# Substitutions at the interface of a nanobody with ribonuclease VapC

VapC is a bacterial ribonuclease, the toxin of VapBC toxin–antitoxin systems. The site considered here comprises two helical stretches rich in charged residues, together with adjoining loop and strand positions.

Target sequence: MSYFDSAYIAKFYVDEPDSEAVRRLAERLARVHCCALGRIEVAGVFHRKWREGAFSEREFHEVLAQFTDDCTAGLWTWLSVTDRLIANAAESLRTLSKRITIRSSDALHLACAREHGLRRVYTNDRRMLRAAPAFGIEAMGI

The binder is a nanobody of 113 residues, starting as: EVQLVESGGGVVQPGGSLRLSCVASRIPDGLRLVAWYRQTPGNQRDWLATISVDSETEYADSVKGRFTVSRDNAKNTVYLQMNSLRPEDTALYYCRDARHGYWGQGTLVTVSS

This is the structural model for those sequences.
Amino acid sequence: MSYFDSAYIAKFYVDEPDSEAVRRLAERLARVHCCALGRIEVAGVFHRKWREGAFSEREFHEVLAQFTDDCTAGLWTWLSVTDRLIANAAESLRTLSKRITIRSSDALHLACAREHGLRRVYTNDRRMLRAAPAFGIEAMGI
Amino acid sequence: EVQLVESGGGVVQPGGSLRLSCVASRIPDGLRLVAWYRQTPGNQRDWLATISVDSETEYADSVKGRFTVSRDNAKNTVYLQMNSLRPEDTALYYCRDARHGYWGQGTLVTVSS
């Protein structure tokens, strides 16, 4: 059982150099987890691709419909954002070294993975990779 | 174009067993990540089980211990073995290949005495 950050889930749907490798990784896993915040983050990637001209309007709506269908079908396991999770993520930031740059959303993802015993997080984000040990998480890229 | 066909549905008494099959045609790389679902009238499709390309499996709590998903790569087929069937298992059963997001037409399972 593995955790993907939202950028990895988005790669399932967009064509980037590493997307096929991410798709094949996902296909070897019976269940992929992500914090429920990731659902809106993935939609945000599709919207940005449209705004930047990488997607036509038709492509944007098609990919968003496919993602919505996959969420309903349970392809991705979305882990709830609870008051407890938010408090735990904030506490982790309180004790994090001042030298480690991390966004609040990254802290939420790492705290979410920790709370569910998901010790491995797939990400290419340098900030998450650097911060992950402080959360007891092994973060890695492909 | 991908086509998924479910088969093996039918009428069975409570406590009985059925084996469903999901066969794909025109999938370039064959079946990859396949999941089984069921749907009753007026409800959303409920996820039941998933089998990965490496035969890793996950099950919904409602069917764990009674249903087993398996695959035969030589036949490009995924199976759902359903044991200890109950009236609440009555539904239209679908398979889905996650890479393409296609659904089959479904196969009806009716559990009644």
């Amino acid at each position: 059982m593995s955790y993907f950050d939202s950028a990895y889930i988005a790669k399932f749907y967009v064509d980037e150099p590493d997307s096929e490798a991410v798709r094949r990784l996902a296909e070897r896993l019976a269940r992929v987890h992500c914090c429920a915040l990731g659902r809106i983050e993935v939609a945000g990637v599709f919207h940005r691709k449209w705004r930047e001209g990488a997607f036509s309007e038709r492509e944007f709506h098609e990919v968003l419909a496919q993602f919505t269908d996959d969420c309903t079908a349970g392809l991705w396991t979305w882990l709830s954002v609870t008051d407890r999770l938010i408090a735990n993520a904030a506490e982790s930031l309180r004790t994090l070294s001042k030298r480690i740059t991390i966004r609040s959303s990254d802290a939420l993802h790492l705290a979410c993975a920790r709370e569910h015993g998901l010790r491995r997080v797939y990400t290419n984000d340098r900030r998450m990779l650097r911060a992950a040990p402080a959360f007891g998480i092994e973060a890695m890229g492909i | 174009e991908v086509q998924l066909v479910e088969s093996g549905g039918g009428v069975v008494q409570p406590g009985g067993s059925l084996r469903l099959s999901c066969v794909a045609s025109r999938i370039p790389d064959g079946l990859r990540l396949v999941a089984w679902y069921r749907q009753t009238p007026g409800n959303q499709r409920d996820w039941l089980a998933t089998i990965s390309v490496d035969s890793e499996t996950e099950y919904a709590d409602s069917v764990k211990g009674r249903f087993t998903v398996s695959r035969d790569n030589a036949k490009n087929t995924v199976y759902l073995q359903m044991n200890s069937l109950r009236p609440e298992d009555t539904a239209l059963y679908y398979c889905r290949d996650a890479r393409h997001g296609y659904w089959g037409q479904g196969t009806l399972v009716t559990v009644s005495s």

Numbering runs sequentially along each chain and follows no antibody scheme. All structures and outcomes are computed predictions, and none has been confirmed by experiment. Each round modifies the reference, the best design so far.

## Round 1: Thr50Ile and Val53Asp

In CDR2, Thr50 rests against target Ala30, while Val53 contacts target Glu27 and Arg28 and shares a backbone hydrogen bond with Glu27. Predicted affinity decreases sharply following the two substitutions. No reliable binding geometry emerges. A carboxylate beside Glu27 may be repelled, although neither change is tested alone.

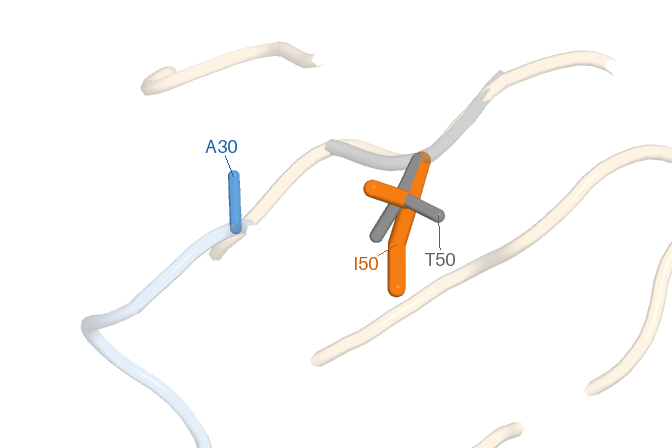
Thr50Ile near target Ala30, overlaid on the reference pose, with the old side chain gray, the new one orange and target residues blue. The close-ups each come from a single predicted structure, whose polar contacts are dashed; the text counts only contacts that most of the models share.

## Round 2: Asp29Gln and Ser52Lys

Asp29 in CDR1 forms a salt bridge with target Arg24. Ser52 touches target Arg28 and Leu29 and hydrogen-bonds to the Arg28 backbone. When the pair is modeled, the complex is strongly destabilized and its geometry becomes uncertain. Removing an acid and adding a base plausibly suits these arginines poorly.

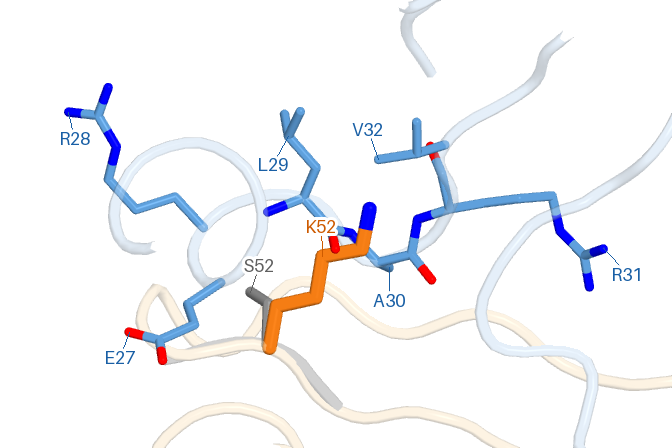
Ser52Lys on the reference pose, beside target residues Glu27 through Val32.

## Round 3: Asp29Asn and Gly101Leu

Asp29 pairs with target Arg24, and Gly101 in CDR3 grazes target Gln66. The substituted binder is predicted to grip less tightly. Leu101 now packs against Gln66, and framework Gln44 against target Thr72, but Asn29 scarcely reaches Arg24. Binder Tyr37 loses its hydrogen bond to the backbone of target Ala73, and binder Asp54 and Ala98 lose packing contacts. These losses apparently outweigh the gains.

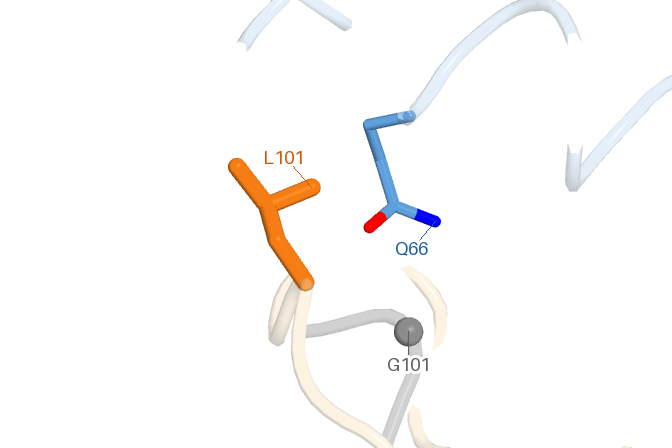
Gly101Leu beside target Gln66.

## Round 4: Thr57Ile and Arg99His

Thr57 only brushes target Ala30, whereas Arg99 in CDR3 bridges target Glu20 and Glu27 and lies against Arg23. The expected effect on affinity is strongly detrimental. The variant cannot be placed reliably, perhaps because histidine, shorter and mostly neutral, cannot pair with both glutamates.

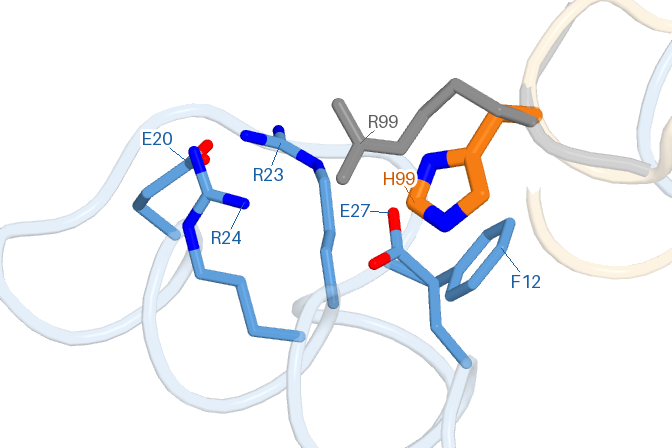
Arg99His among target Phe12, Glu20, Arg23, Arg24 and Glu27.

## Round 5: Ala98Trp and His100Ser

In CDR3, Ala98 contacts target Leu75, and His100 makes marginal contact with target Gln66. The substitutions are predicted to leave binding about as tight, and neither is kept. Trp98 still meets Leu75, while Ser100 has no persistent partner. Both positions seem tolerant, unless opposing effects cancel.

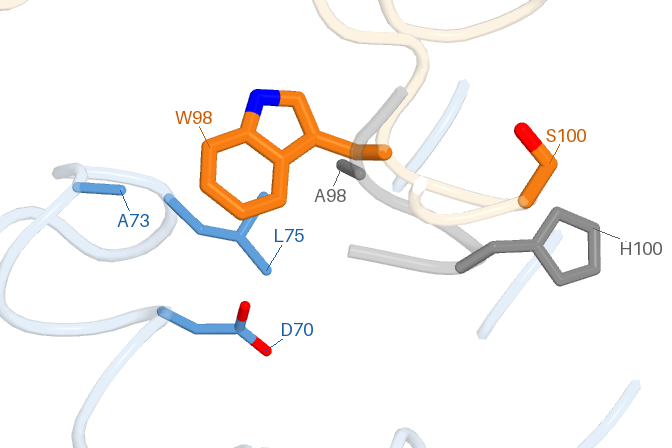
Ala98Trp and His100Ser with target Asp70, Ala73 and Leu75.

## Round 6: Asp54Glu and Arg96Met

Asp54 in CDR2 lies against target Arg28. Arg96 in CDR3 forms salt bridges with target Asp69 and Asp70 and touches Ala73. This pair is a heavy loser for predicted binding and yields no dependable pose. Methionine offers length without charge, so loss of the aspartate pairing is a likely contributor.

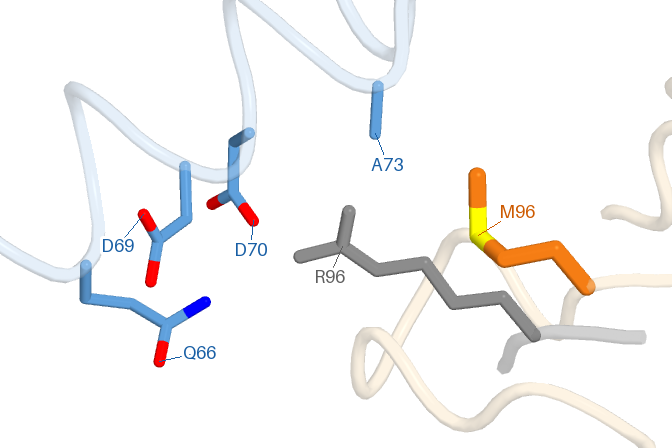
Arg96Met facing target Gln66, Asp69, Asp70 and Ala73.

## Round 7: Ser52Thr

Ser52 sits against target Arg28 and Leu29, hydrogen-bonded to the backbone of the former. Predicted affinity increases with threonine, and this variant becomes the reference.

Thr52 lacks the hydrogen bond but extends its packing to target Ala30, suggesting that the added methyl group fits the loop well. Elsewhere, binder Thr50 releases Ala30 and Ala98 releases target Leu75, while Arg99 gains packing against target Glu27 and nears the like-charged Arg23. The benefit may partly reflect this wider adjustment.

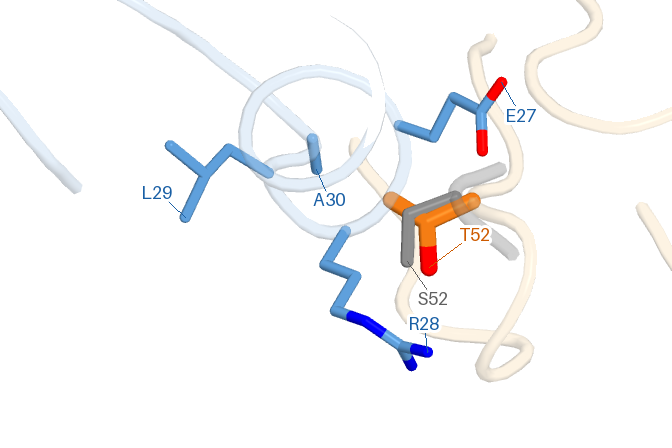
Ser52Thr with target Glu27, Arg28, Leu29 and Ala30.

## Round 8: Leu33Lys and Thr52Trp

Leu33 in CDR1 touches target Glu27, and Thr52 covers target Arg28, Leu29 and Ala30. The modeled complex is greatly destabilized, with no trustworthy arrangement. As with lysine in round 2, a large residue may not fit at position 52, though both tests include a second change.

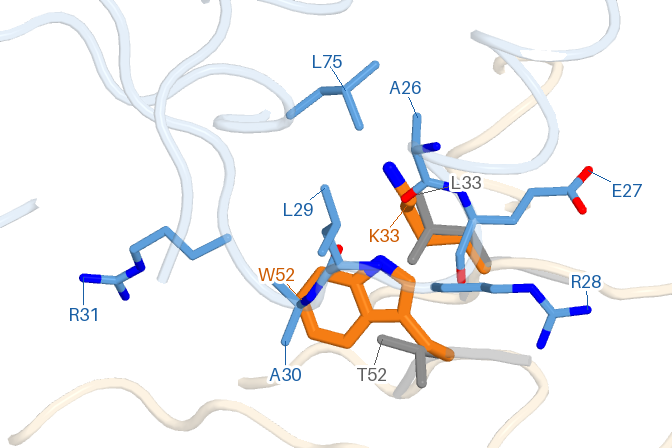
Thr52Trp and Leu33Lys on the reference pose, with target Ala26 through Arg31 and Leu75.

## Round 9: Leu33Met and Val53Trp

Leu33 and Val53 both contact target Glu27, and Val53 also meets Arg28. This form of the binder is expected to hold the target far less tightly. Its contacts cannot be assigned, but the bulky indole could disrupt the backbone hydrogen bond between position 53 and Glu27.

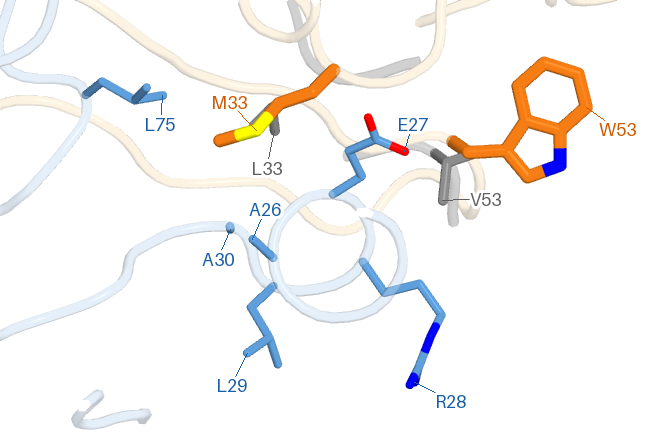
Leu33Met and Val53Trp with target Ala26 through Ala30 and Leu75.

## Round 10: Leu33Pro and Arg96Lys

Leu33 rests on target Glu27, while Arg96 engages target Asp69 and Asp70. The computed effect on affinity is severely detrimental, and the pose is unresolved. Proline may distort the backbone, and lysine keeps the charge without arginine's forked hydrogen-bonding group. Either could be responsible.

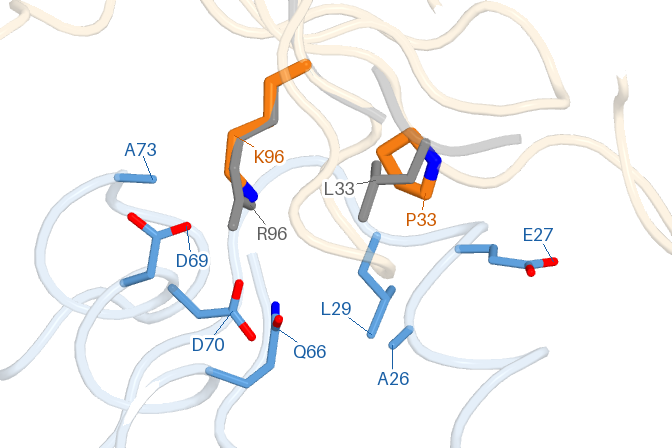
Arg96Lys and Leu33Pro on the reference pose, with target residues including Glu27, Asp69 and Asp70.

## Round 11: Asp29Glu

Asp29 contributes its salt bridge to target Arg24. Glutamate is predicted to leave binding about as tight, so the reference retains aspartate. The bridge persists with Glu29, suggesting that charge matters more here than side-chain length.

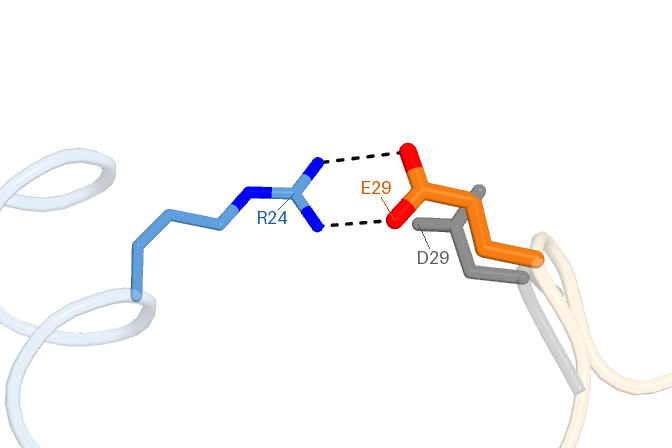
Asp29Glu beside target Arg24.

## Round 12: Glu58Trp

Glu58 in CDR2 initially paired with target Arg31, but in the current reference it simply lies against Ala30. Tryptophan loses by a wide margin in predicted binding.

Trp58 contacts target Ala30, Arg31 and Gly74 and hydrogen-bonds to the Ala73 backbone. However, binder Tyr37 loses its own bond to Ala73, and Thr52 loses contact with target Leu29 and Ala30. The large ring seems to gain its contacts at the expense of more valuable ones.

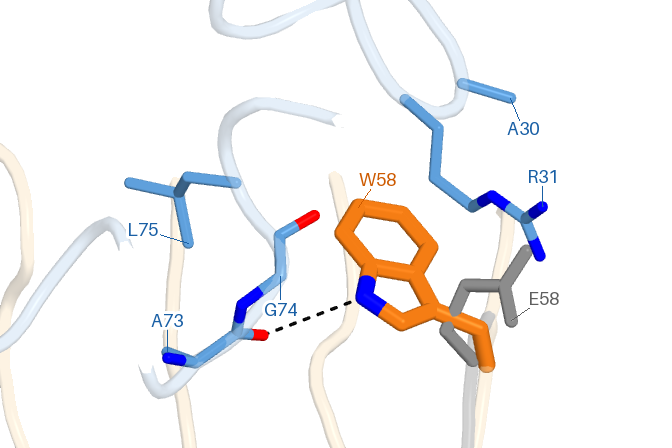
Glu58Trp with target Ala30, Arg31 and Ala73 through Leu75, the reference binder overlaid on the variant's pose.

## Round 13: Thr52Lys and Arg99Tyr

Thr52 packs along target Arg28 to Ala30. Arg99 bridges target Glu20 and Glu27 and touches Phe12 and Arg23. Predicted affinity falls steeply, and no credible complex results. Lysine may crowd the loop and tyrosine cannot form salt bridges, but their effects are not separated.

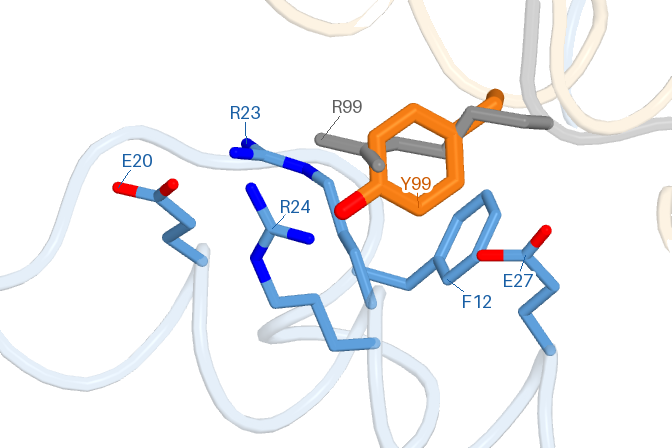
Arg99Tyr among target Phe12, Glu20, Arg23, Arg24 and Glu27.

## Round 14: Arg32Glu and Gly101Asp

Arg32 in CDR1 pairs with target Glu27 despite lying near Arg24 and Arg28, and Gly101 skims target Gln66 and Asp69. When both acids are modeled, the complex is strongly destabilized.

The binder adopts a different pose, with Glu32 bridging target Arg31 and hydrogen-bonding to Thr77, and Asp101 touching target Thr82. Repulsion from Glu27 and Asp69 may disfavor the original orientation.

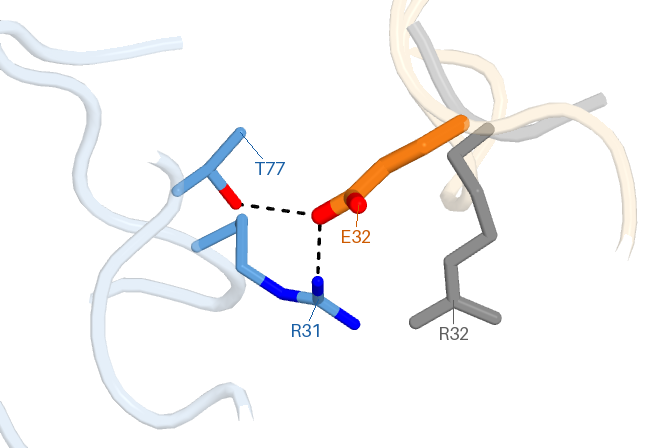
Arg32Glu with target Arg31 and Thr77, the reference binder overlaid on the variant's pose.

## Round 15: Asp54Asn

In this reference, Asp54 both packs against target Arg28 and forms a salt bridge with it. The asparagine form is predicted to grip less tightly. Asn54 keeps the packing but loses the bridge. Because the two side chains are nearly the same size, the missing charge is the likely cause.

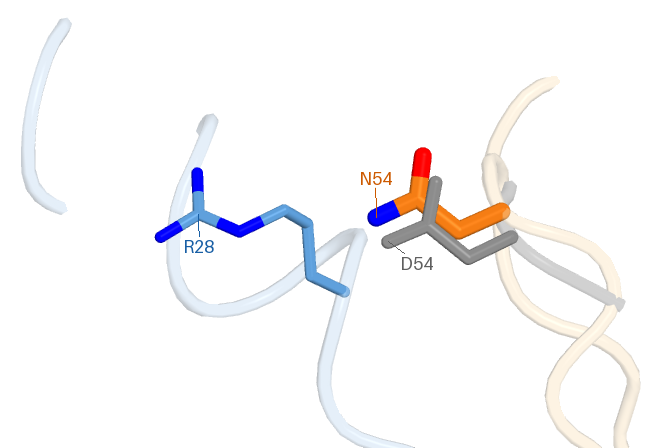
Asp54Asn beside target Arg28.

## Round 16: Ser55Asp and Glu58Ile

In CDR2, Ser55 has no stable target contact, and Glu58 touches target Ala30. The expected effect on affinity is beneficial, and both substitutions join Thr52 in the reference.

Asp55 likewise has no steady partner and Ile58 still touches Ala30, so the contacts do not explain the gain. Isoleucine may better suit the nonpolar alanine without tryptophan's bulk, or Asp55 may attract target arginines at a distance. Neither can be credited alone.

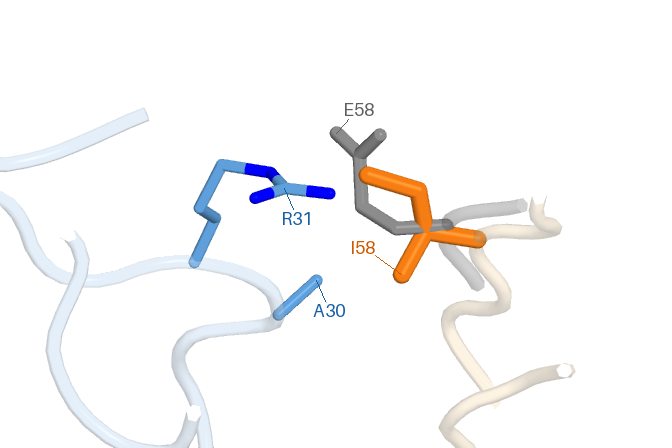
Glu58Ile with target Ala30 and Arg31.

## Round 17: Asp29Thr and Asp54Asn

Asp29 bridges target Arg24 while lying near Glu20, and Asp54 rests against target Arg28. The pair is predicted to leave binding far weaker, with no well-defined pose. Removing two acids that face arginines plausibly compounds the penalty, consistent with rounds 3 and 15.

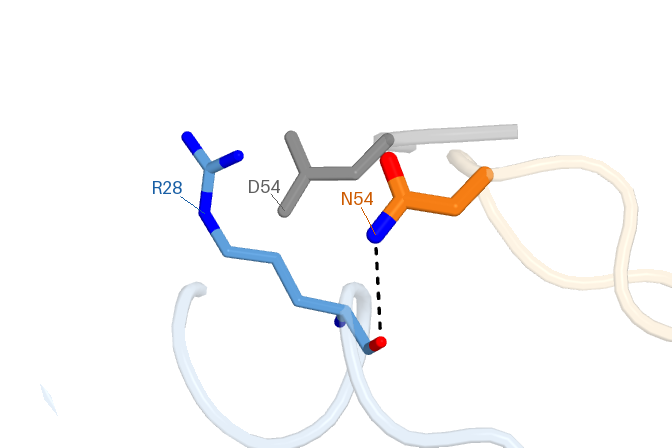
Asp54Asn with target Arg28.

## Round 18: Arg96Val and His100Tyr

Arg96 pairs with target Asp69 and Asp70 and contacts Ala73, while His100 just reaches target Gln66. This variant loses heavily in predicted binding and cannot be positioned with confidence. Short, uncharged valine presumably leaves the aspartates unpaired, although tyrosine may also contribute.

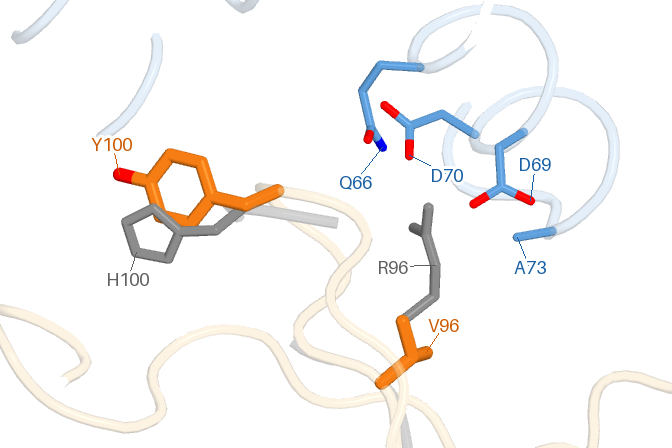
Arg96Val and His100Tyr on the reference pose, with target Gln66, Asp69, Asp70 and Ala73.

## The final design and what the target favors

The best design carries Ser52Thr, Ser55Asp and Glu58Ile. Its interface is modeled with confidence, and its predicted binding is far better than that of the starting nanobody.

Final sequence: EVQLVESGGGVVQPGGSLRLSCVASRIPDGLRLVAWYRQTPGNQRDWLATITVDDETIYADSVKGRFTVSRDNAKNTVYLQMNSLRPEDTALYYCRDARHGYWGQGTLVTVSS

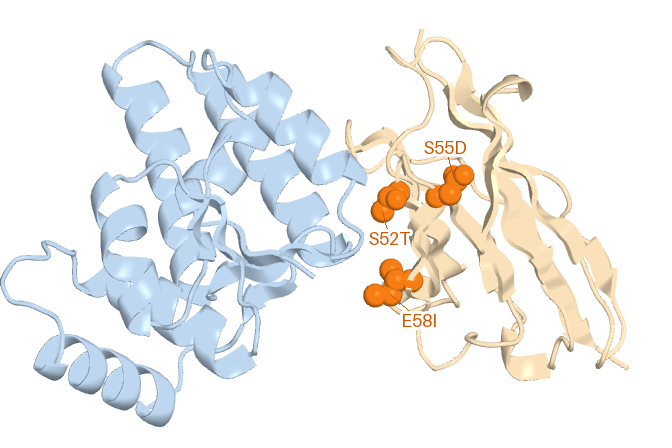
The final complex, with the target pale blue, the binder pale orange and side chains that differ from the start as orange spheres.

The predictions favor a binder that complements the site's mixed charges. Binder Arg96 meets target Asp69 and Asp70, Arg99 meets Glu20 and Glu27, and Arg32 also meets Glu27. Every variant replacing one of these arginines fares much worse, although each carries a second substitution. Acids are favored opposite the target's arginines: aspartate or glutamate at position 29 for Arg24, and aspartate at 54 for Arg28.

Along target Glu27 to Ala30, the models prefer modestly sized side chains, namely threonine at 52 and isoleucine at 58, the latter tested only alongside Asp55. Binder Leu33 and Val53 are best retained, as are the contacts of framework Tyr37 and Trp103 with target Ala73, while positions 98 and 100 appear more permissive. The predictions argue against neutralizing or reversing the paired charges, and against bulky residues at 52, 53 or 58, even where bulk brings new contacts.